# Side-chain changes in a minibinder against DNA polymerase gamma

The binder covers a surface formed by a helix, neighbouring strands and loops of DNA polymerase gamma from Alphaproteobacteria. Both the complex structures and the binding outcomes are computed, not measured.

Target sequence: MIRNSLAALGLVAALSGCTTFSNMDKGLDALQGQPIEAAFAKMGMPNSEGILAGHKVYIWSNAYSMTMPTPQTTNYQGTVGTTPYSGTASTTAWKTSEYECTIRLFVDENERINNYDYSGNIGGCGTYSSRLKPRH

Starting binder, 92 residues: GFTVEQLEKIMFALIDHLEDAFDEEELEELIEELEEVFEDADLDHELSEEEFLEYLDMFEKILIKYVGEEYKEIIEEVIKYIKEEYIKQANQ

Predicted starting complex, target first:
């Protein structure tokens, strides 16, 4: 869990400084001050709820893994007798990656959203960013 | 069968997998375009084979719009792989 999100909440700036989550940031910013039910409407029901440091929190999480092909390029060189040769070869390697996203929304005593953080990667957070995208 | 939500997860996982093919601005635009595809979708809808393949064809076109020439072939291969895995699992 990345604490940089909590440190960045006062700055309103992008999580981890990455612009790839800008619609997530915009969507979560737009939820501030709203009743928690606005978040349920956007992201569905939370996976859990609890108390963190005296503050009520609602938590959404997504975690899964996938194994997919990835490109690899191999450079080679050598000689046959005195004749040099060189080139590249393209091969497929299979990589298992893990995707995850955790979003926490904190509420005041009236169940209005007053703070948030999140962490994750593109594969985990994309579905939430999709739902949180501001509509114009 | 796969739901629209499961397909959405696969598509964001693939973008994550191919992250190095894009610069940061391209990645942001790609993510936003994909978010728009699913913005009003019925996420619980179970996809027919035809619908699944149509989504993958659309996604392939979206990815190719942003990549350099050296990545087009690998994207086509990855999309082909996903199509084949779907068909294989549907026949089990």
């Amino acid at each position: 869990m990345i604490r940089n999100s909590l440190a960045a909440l006062g700055l309103v700036a992008a999580l981890s400084g990455c612009t790839t989550f800008s619609n997530m940031d915009k969507g979560l910013d737009a939820l501030q001050g709203q009743p928690i039910e606005a978040a349920f409407a956007k992201m569905g029901m939370p996976n859990s709820e609890g108390i963190l440091a005296g503050h009520k929190v609602y938590i959404w999480s997504n975690a899964y893994s996938m194994t997919m092909p990835t490109p690899q390029t191999t450079n080679y060189q050598g000689t046959v007798g005195t004749t040099p040769y060189s080139g590249t070869a393209s091969t497929t390697a299979w990589k298992t990656s893990e995707y995850e996203c955790t979003i926490r929304l904190f509420v005041d005593e009236n169940e209005r959203i007053n703070n948030y953080d999140y962490s994750g990667n593109i594969g985990g957070c994309g579905t939430y960013s999709s739902r949180l995208k501001p509509r114009h | 069968g796969f739901t629209v939500e499961q397909l959405e997860k696969i598509m964001f996982a693939l973008i994550d997998h191919l992250e190095d093919a894009f610069d940061e601005e391209e990645l942001e635009e790609l993510i936003e375009e994909l978010e728009e595809v699913f913005e009003d979708a019925d996420l619980d809808h179970e996809l027919s084979e035809e619908e699944f393949l149509e989504y993958l064809d659309m996604f392939e076109k979206i990815l190719i719009k942003y990549v350099g020439e050296e990545y087009k072939e690998i994207i086509e291969e990855v999309i082909k792989y996903i199509k084949e895995e779907y068909i294989k699992q549907a026949n089990q």

In the starting model, binder helices 1 and 2 meet the target helix running from I122 to R131. Helix 2 also reaches target T19 to N23, while helices 1 and 4 lie against the strands around target P69. Each variant is compared with the parent, the best design so far, and its changes are kept only if it becomes the new parent.

## E8Y, L14Y, E19W

Following E8Y, L14Y and E19W, the binder is predicted to bind much more weakly. In helix 1, E8 forms a salt bridge with target R131 and a hydrogen bond with S130, whereas tyrosine only rests against S130. Binder Y14 moves against target M68, and W19 keeps the contact with target I122. The pose shifts, possibly to accommodate three added aromatic side chains on one helix.

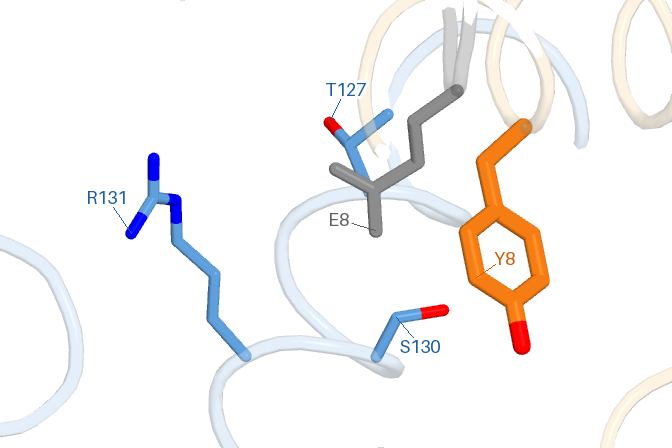
E8Y beside target T127, S130 and R131, with the old side chain in gray, the new one in orange and target residues in blue. These views use one predicted model apiece and draw its polar contacts as dashes; the text follows the consensus of the predictions, so the two can differ.

## E32L, L34Y, L43W

The E32L, L34Y, L43W variant is expected to bind about as well as the parent. On binder helix 2, position 32 only grazes the target with either side chain, and position 34 makes no lasting contact. In the following loop, W43 lies against target R131 as leucine does. The changes leave these contacts much as they were and are not kept.

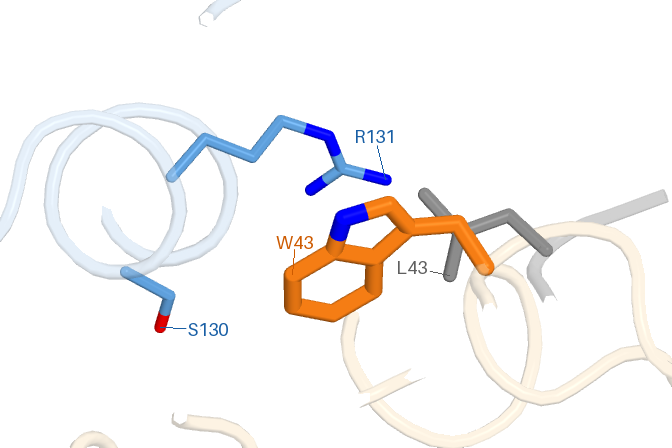
L43W with target S130 and R131.

## A13L, H17Y, E35Y, Y81V

With A13L, H17Y, E35Y and Y81V, the binder is predicted to bind far less avidly. In helix 1, the larger L13 trades target Y64 for M66 and G123, and Y17 loses histidine's hydrogen bond to the target P69 backbone. Binder Y35 bonds to target S129 but no longer to N23, and V81 in helix 4 falls short of target W94. The loss cannot be assigned to any one change.

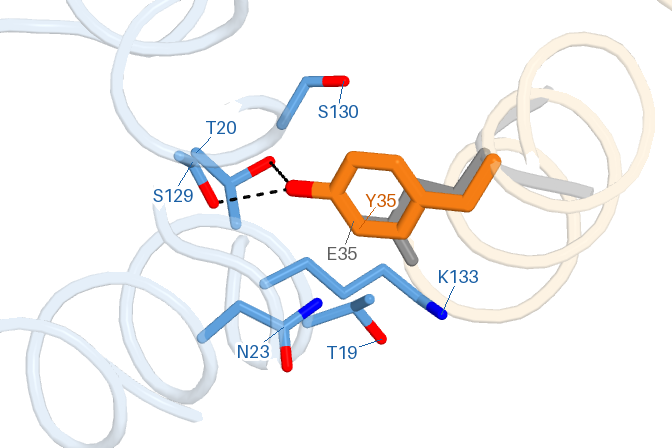
E35Y with target T19, T20, N23, S129, S130 and K133, the old binder laid onto the new pose.

## E8R, E35D

Predicted binding after E8R and E35D deteriorates. Binder R8 keeps the hydrogen bond to target S130, but replaces the salt bridge to R131 with a potentially repulsive like charge. The shorter D35 no longer bonds to target N23 or S129. Binder I15 and I31 also lose their hold on target I122, which may contribute.

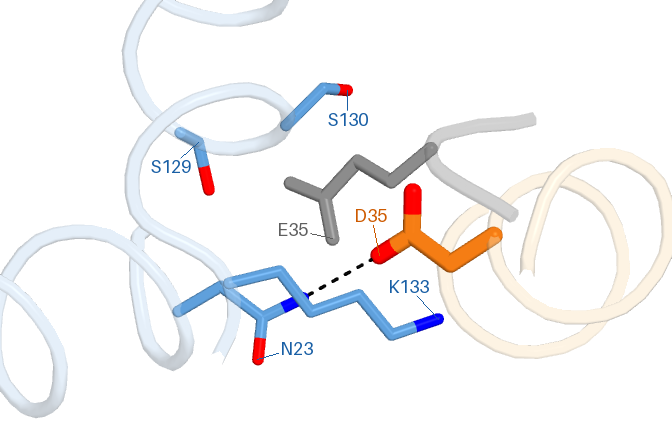
E35D with target N23, S129, S130 and K133.

## I10V, L27I, I31G, E36Q

The computed outcome of I10V, L27I, I31G and E36Q is a large loss. In helix 2, L27 and I31 cover target T20 and I122. After the changes the pose shifts, and both positions face the region around target L15. Glycine removes a hydrophobic side chain and tends to destabilize helices, making it a plausible cause. Binder V10 still meets target M66, while position 36 loses only a marginal contact with target K133.

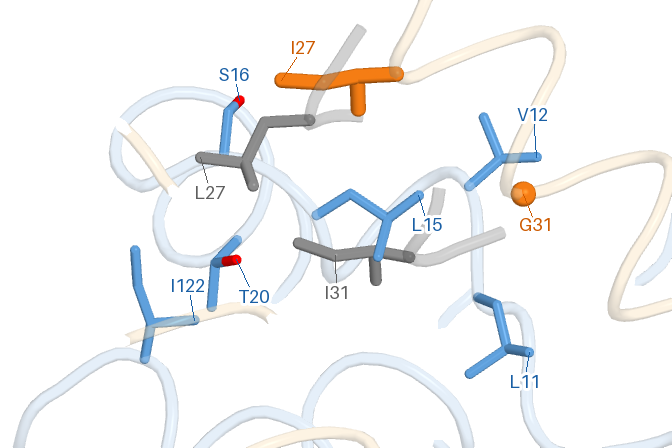
L27I and I31G with target L11, V12, L15, S16, T20 and I122.

## L27F, L43Y

Following L27F and L43Y, binding is expected to be weaker. Binder F27 retains target I122 but loses T20, and Y43 still lies against target R131. Binder I15, E19 and I31 all withdraw from target I122, suggesting that the ring at 27 disturbs the packing around it.

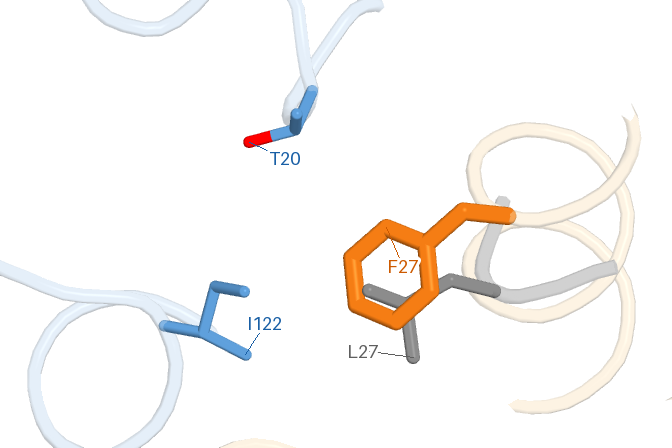
L27F with target T20 and I122.

## E28D, E35P

The E28D, E35P variant is predicted to bind more avidly than the parent. The shorter D28 keeps its hydrogen bond to target S22, sits against S22 and N23, and adds a bond to the N23 backbone. Binder P35 gives up the bonds to target N23 and S129, while the backbone of binder E32 gains one to target K133. Proline may reshape this part of helix 2, although its effect is not separable from that of D28. This variant becomes the parent.

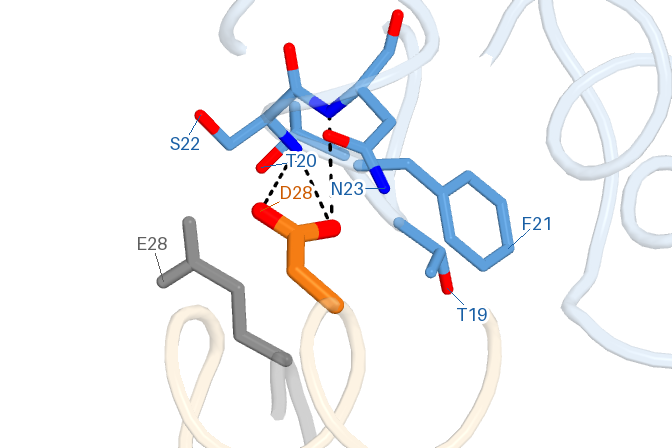
E28D with target T19, T20, F21, S22 and N23.

## F12L, D28N, E32D

With F12L, D28N and E32D, the binder is expected to bind less avidly. Binder L12 covers target G123, G126 and T127 as phenylalanine does, though with a smaller side chain. The neutral N28 loses the bonds to target S22 and N23 and rests on T20. Binder D32 bonds to target N23 but drops the backbone link to K133.

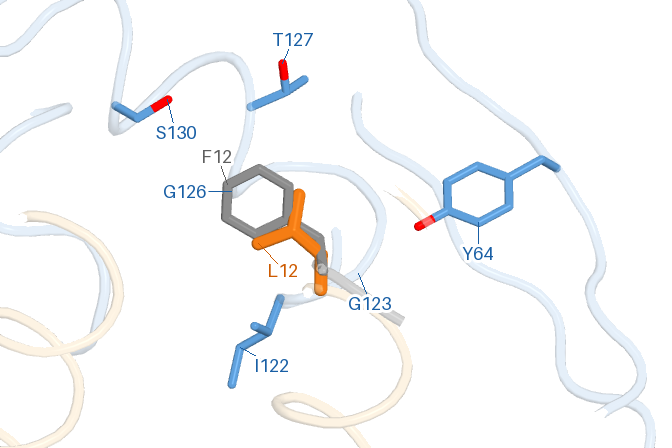
F12L with target Y64, I122, G123, G126, T127 and S130.

## D28S, V78S

Modelled binding after D28S and V78S deteriorates. Binder S28 makes no persistent contact, forfeiting aspartate's bonds to target S22 and N23. In helix 4, S78 only brushes target P69, whose nonpolar ring is probably better matched by valine.

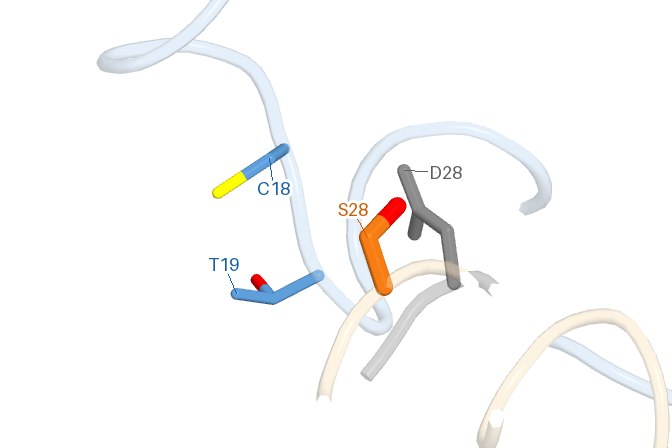
D28S with target C18 and T19, the old binder laid onto the new pose.

## L27F, A41Q, I74F

The predicted outcome of L27F, A41Q and I74F is a loss. Binder F27 again meets target I122, and Q41 in the loop has no stable partner. In helix 4, I74 spans target P71, T91 and T92, but phenylalanine keeps only P71. Both variants with F27 lose ground, which hints at a preference for leucine without isolating it.

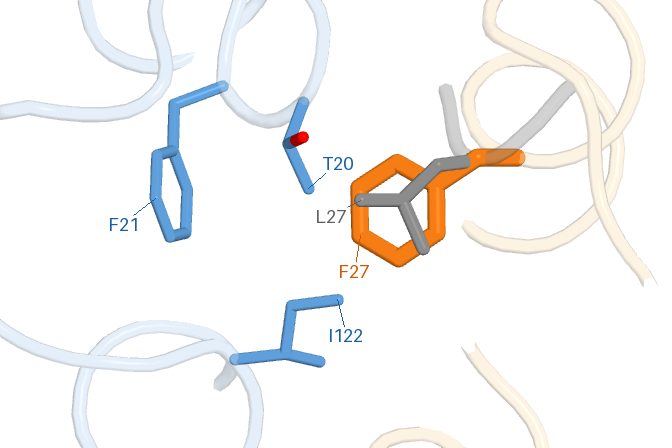
L27F with target T20, F21 and I122.

## E5N, F12Y, D16Q

Following E5N, F12Y and D16Q, the binder is predicted to bind more strongly. Binder Y12 keeps a ring over target G126 and adds hydrogen bonds to the G126 backbone and S130. Glycine leaves room for a flat ring, and the hydroxyl suits the polar groups beside it. Binder Q16 preserves the bonds to the target I122 and G123 backbone and also reaches N121. Binder N5 lies loosely near target T127 and R131. All three helix 1 changes pass into the new parent.

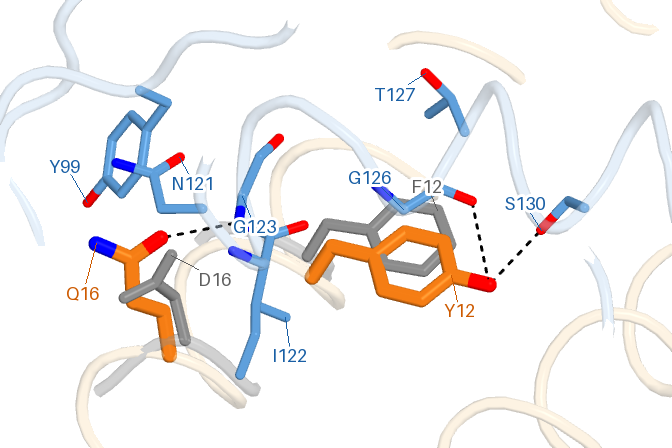
D16Q and F12Y with target Y99, N121, I122, G123, G126, T127 and S130.

## I10V, E36Y, E77Q

The I10V, E36Y, E77Q variant is predicted to bind less avidly than the parent. Binder V10 keeps target M66 and M68, and Q77 gains a hydrogen bond to target T92. Binder Y36 exchanges a salt bridge with target K133 for a hydrogen bond and packing, while E32 loses its backbone link to that lysine. Removing the acid opposite K133 may outweigh the new contacts.

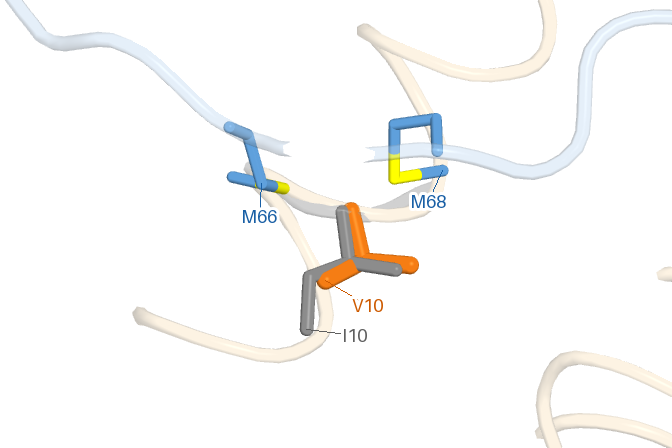
I10V with target M66 and M68.

## E8L, L47V, E77L, V78I

With E8L, L47V, E77L and V78I, the binder is expected to bind more avidly. In helix 4, L77 and I78 both settle against target P69, giving its ring nonpolar cover. Binder V47 stays away from the target. Binder L8 surrenders the bonds to target S130 and R131, but N5 now bonds to R131, and Q16 adds a bond to the target E98 backbone. An acid at position 8 therefore appears dispensable in this setting. The four changes are carried forward in the new parent.

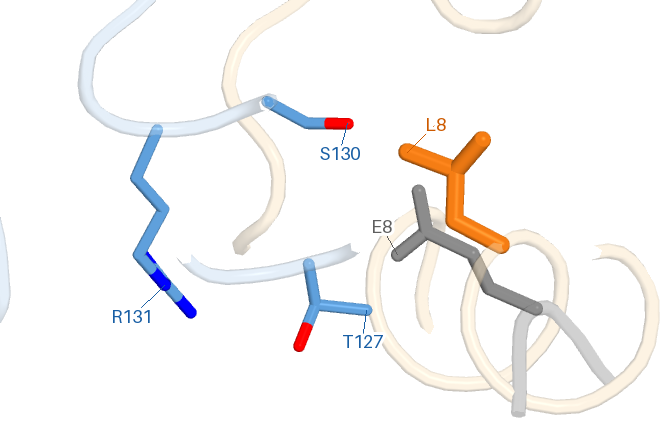
E8L with target T127, S130 and R131.

## D28E, I82V

Predicted binding after D28E and I82V remains comparable, and the parent is retained. In this parent, binder D28 only skims target T19 and T20, so there seems little to lose when glutamate makes no contact. Position 82 in helix 4 stays at the fringe of target M68 with either side chain.

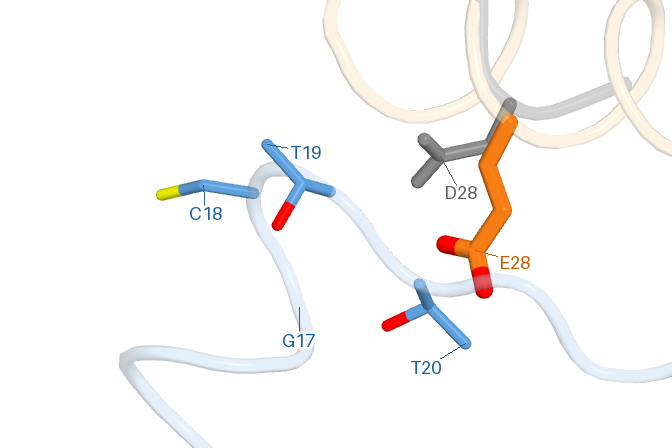
D28E with target G17, C18, T19 and T20.

## Y12M, D44N

The computed outcome of Y12M and D44N is a large loss. Binder M12 still covers target G126 but loses I122 and has no hydroxyl to bond with S130. In the loop, the neutral N44 loses the salt bridge with target R131. Binder N5, Q16 and H17 also lose bonds to target R131, E98 and S97, respectively, so the disturbance appears to extend along helix 1.

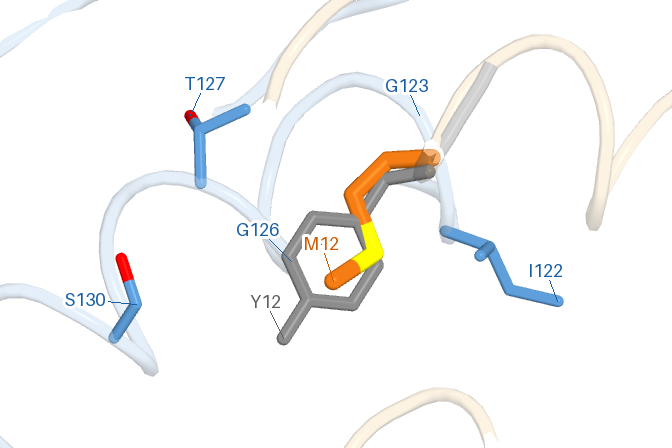
Y12M with target I122, G123, G126, T127 and S130.

## Y12E, D28N, A41M, D44T

Following Y12E, D28N, A41M and D44T, binding is expected to be far weaker. Binder E12 bonds to target S130 and the T127 backbone but loses I122. Positions 28 and 41 remain peripheral, and T44 cannot form the salt bridge with target R131. Keeping the S130 bond is thus not enough. As in the preceding variant, the ring at 12 and the charge at 44 disappear together, so either or both may matter.

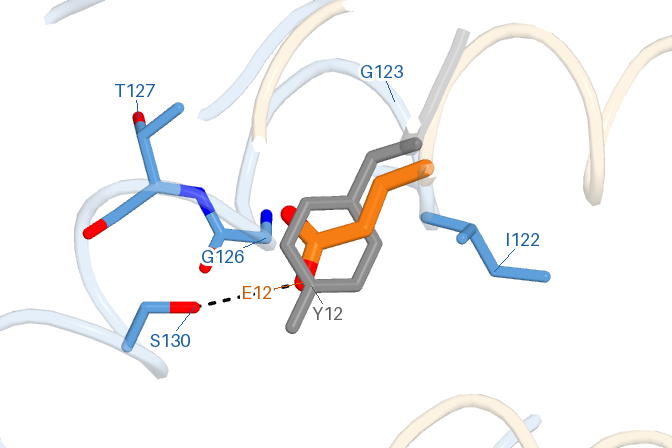
Y12E with target I122, G123, G126, T127 and S130.

## E32L, A41E

The E32L, A41E variant is predicted to bind far less avidly than the parent. Here binder E32 lies against target F21, S22 and N23 and hydrogen-bonds to the latter two, including their backbone. Leucine touches target N23, S130 and K133 but makes none of those bonds. Binder E41 has no lasting contact. E32L was tolerated in an earlier variant, when glutamate hardly reached the target, so its cost probably depends on the network that has since formed.

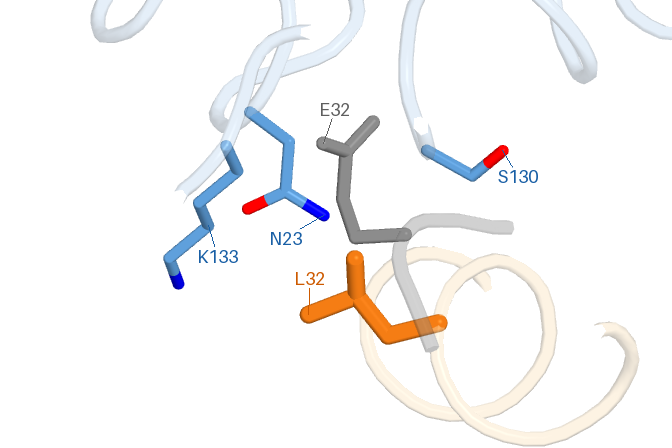
E32L with target N23, S130 and K133, the old binder laid onto the new pose.

## Overall best design

The best design carries E5N, E8L, F12Y, D16Q, E28D, E35P, L47V, E77L and V78I. It is predicted to bind far better than the starting binder, and its interface is modelled with confidence.

Final binder: GFTVNQLLKIMYALIQHLEDAFDEEELDELIEELPEVFEDADLDHEVSEEEFLEYLDMFEKILIKYVGEEYKEIIELIIKYIKEEYIKQANQ

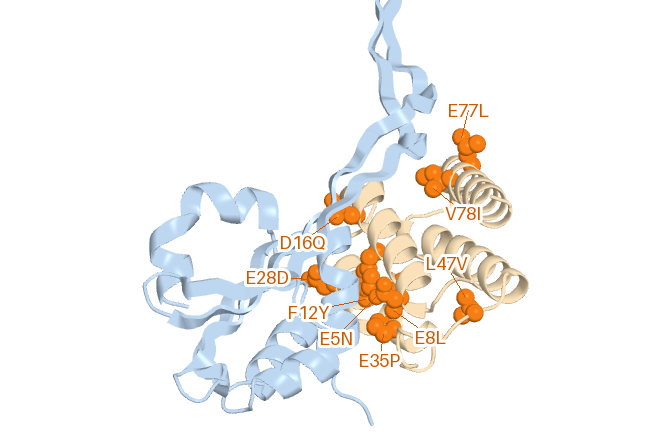
The final complex, with the target in pale blue, the binder in pale orange and side chains that differ from the start as orange spheres.

## What the predictions favor

Because changes were tested in groups, these preferences are inferences. At the target helix, the predictions favor a tyrosine at binder position 12, covering target G126 and bonding to S130. They also favor aliphatic side chains at binder 15, 27 and 31 around target I122, and a glutamine at 16 that bonds to the exposed target backbone.

On the strands, the favored design places nonpolar binder I74, L77 and I78 around target P69, with binder H17 bonding to the target P69 backbone and S97. Binder Y81 covers target M68 and W94.

At the polar edge, the predictions favor glutamate at binder 32 for target S22 and N23, acids at 36 and 40 for target K133, and an acid at 44 for target R131. Proline is accommodated at binder 35, while position 28 appears to matter less once E32 is engaged.

The changes to avoid are those that recur or stand out in variants with weaker predicted binding: replacing the aromatic ring at 12, phenylalanine at 27, glycine at 31, several added bulky residues on helix 1, and removing the acids at 32, 36 or 44 once they have partners on the target.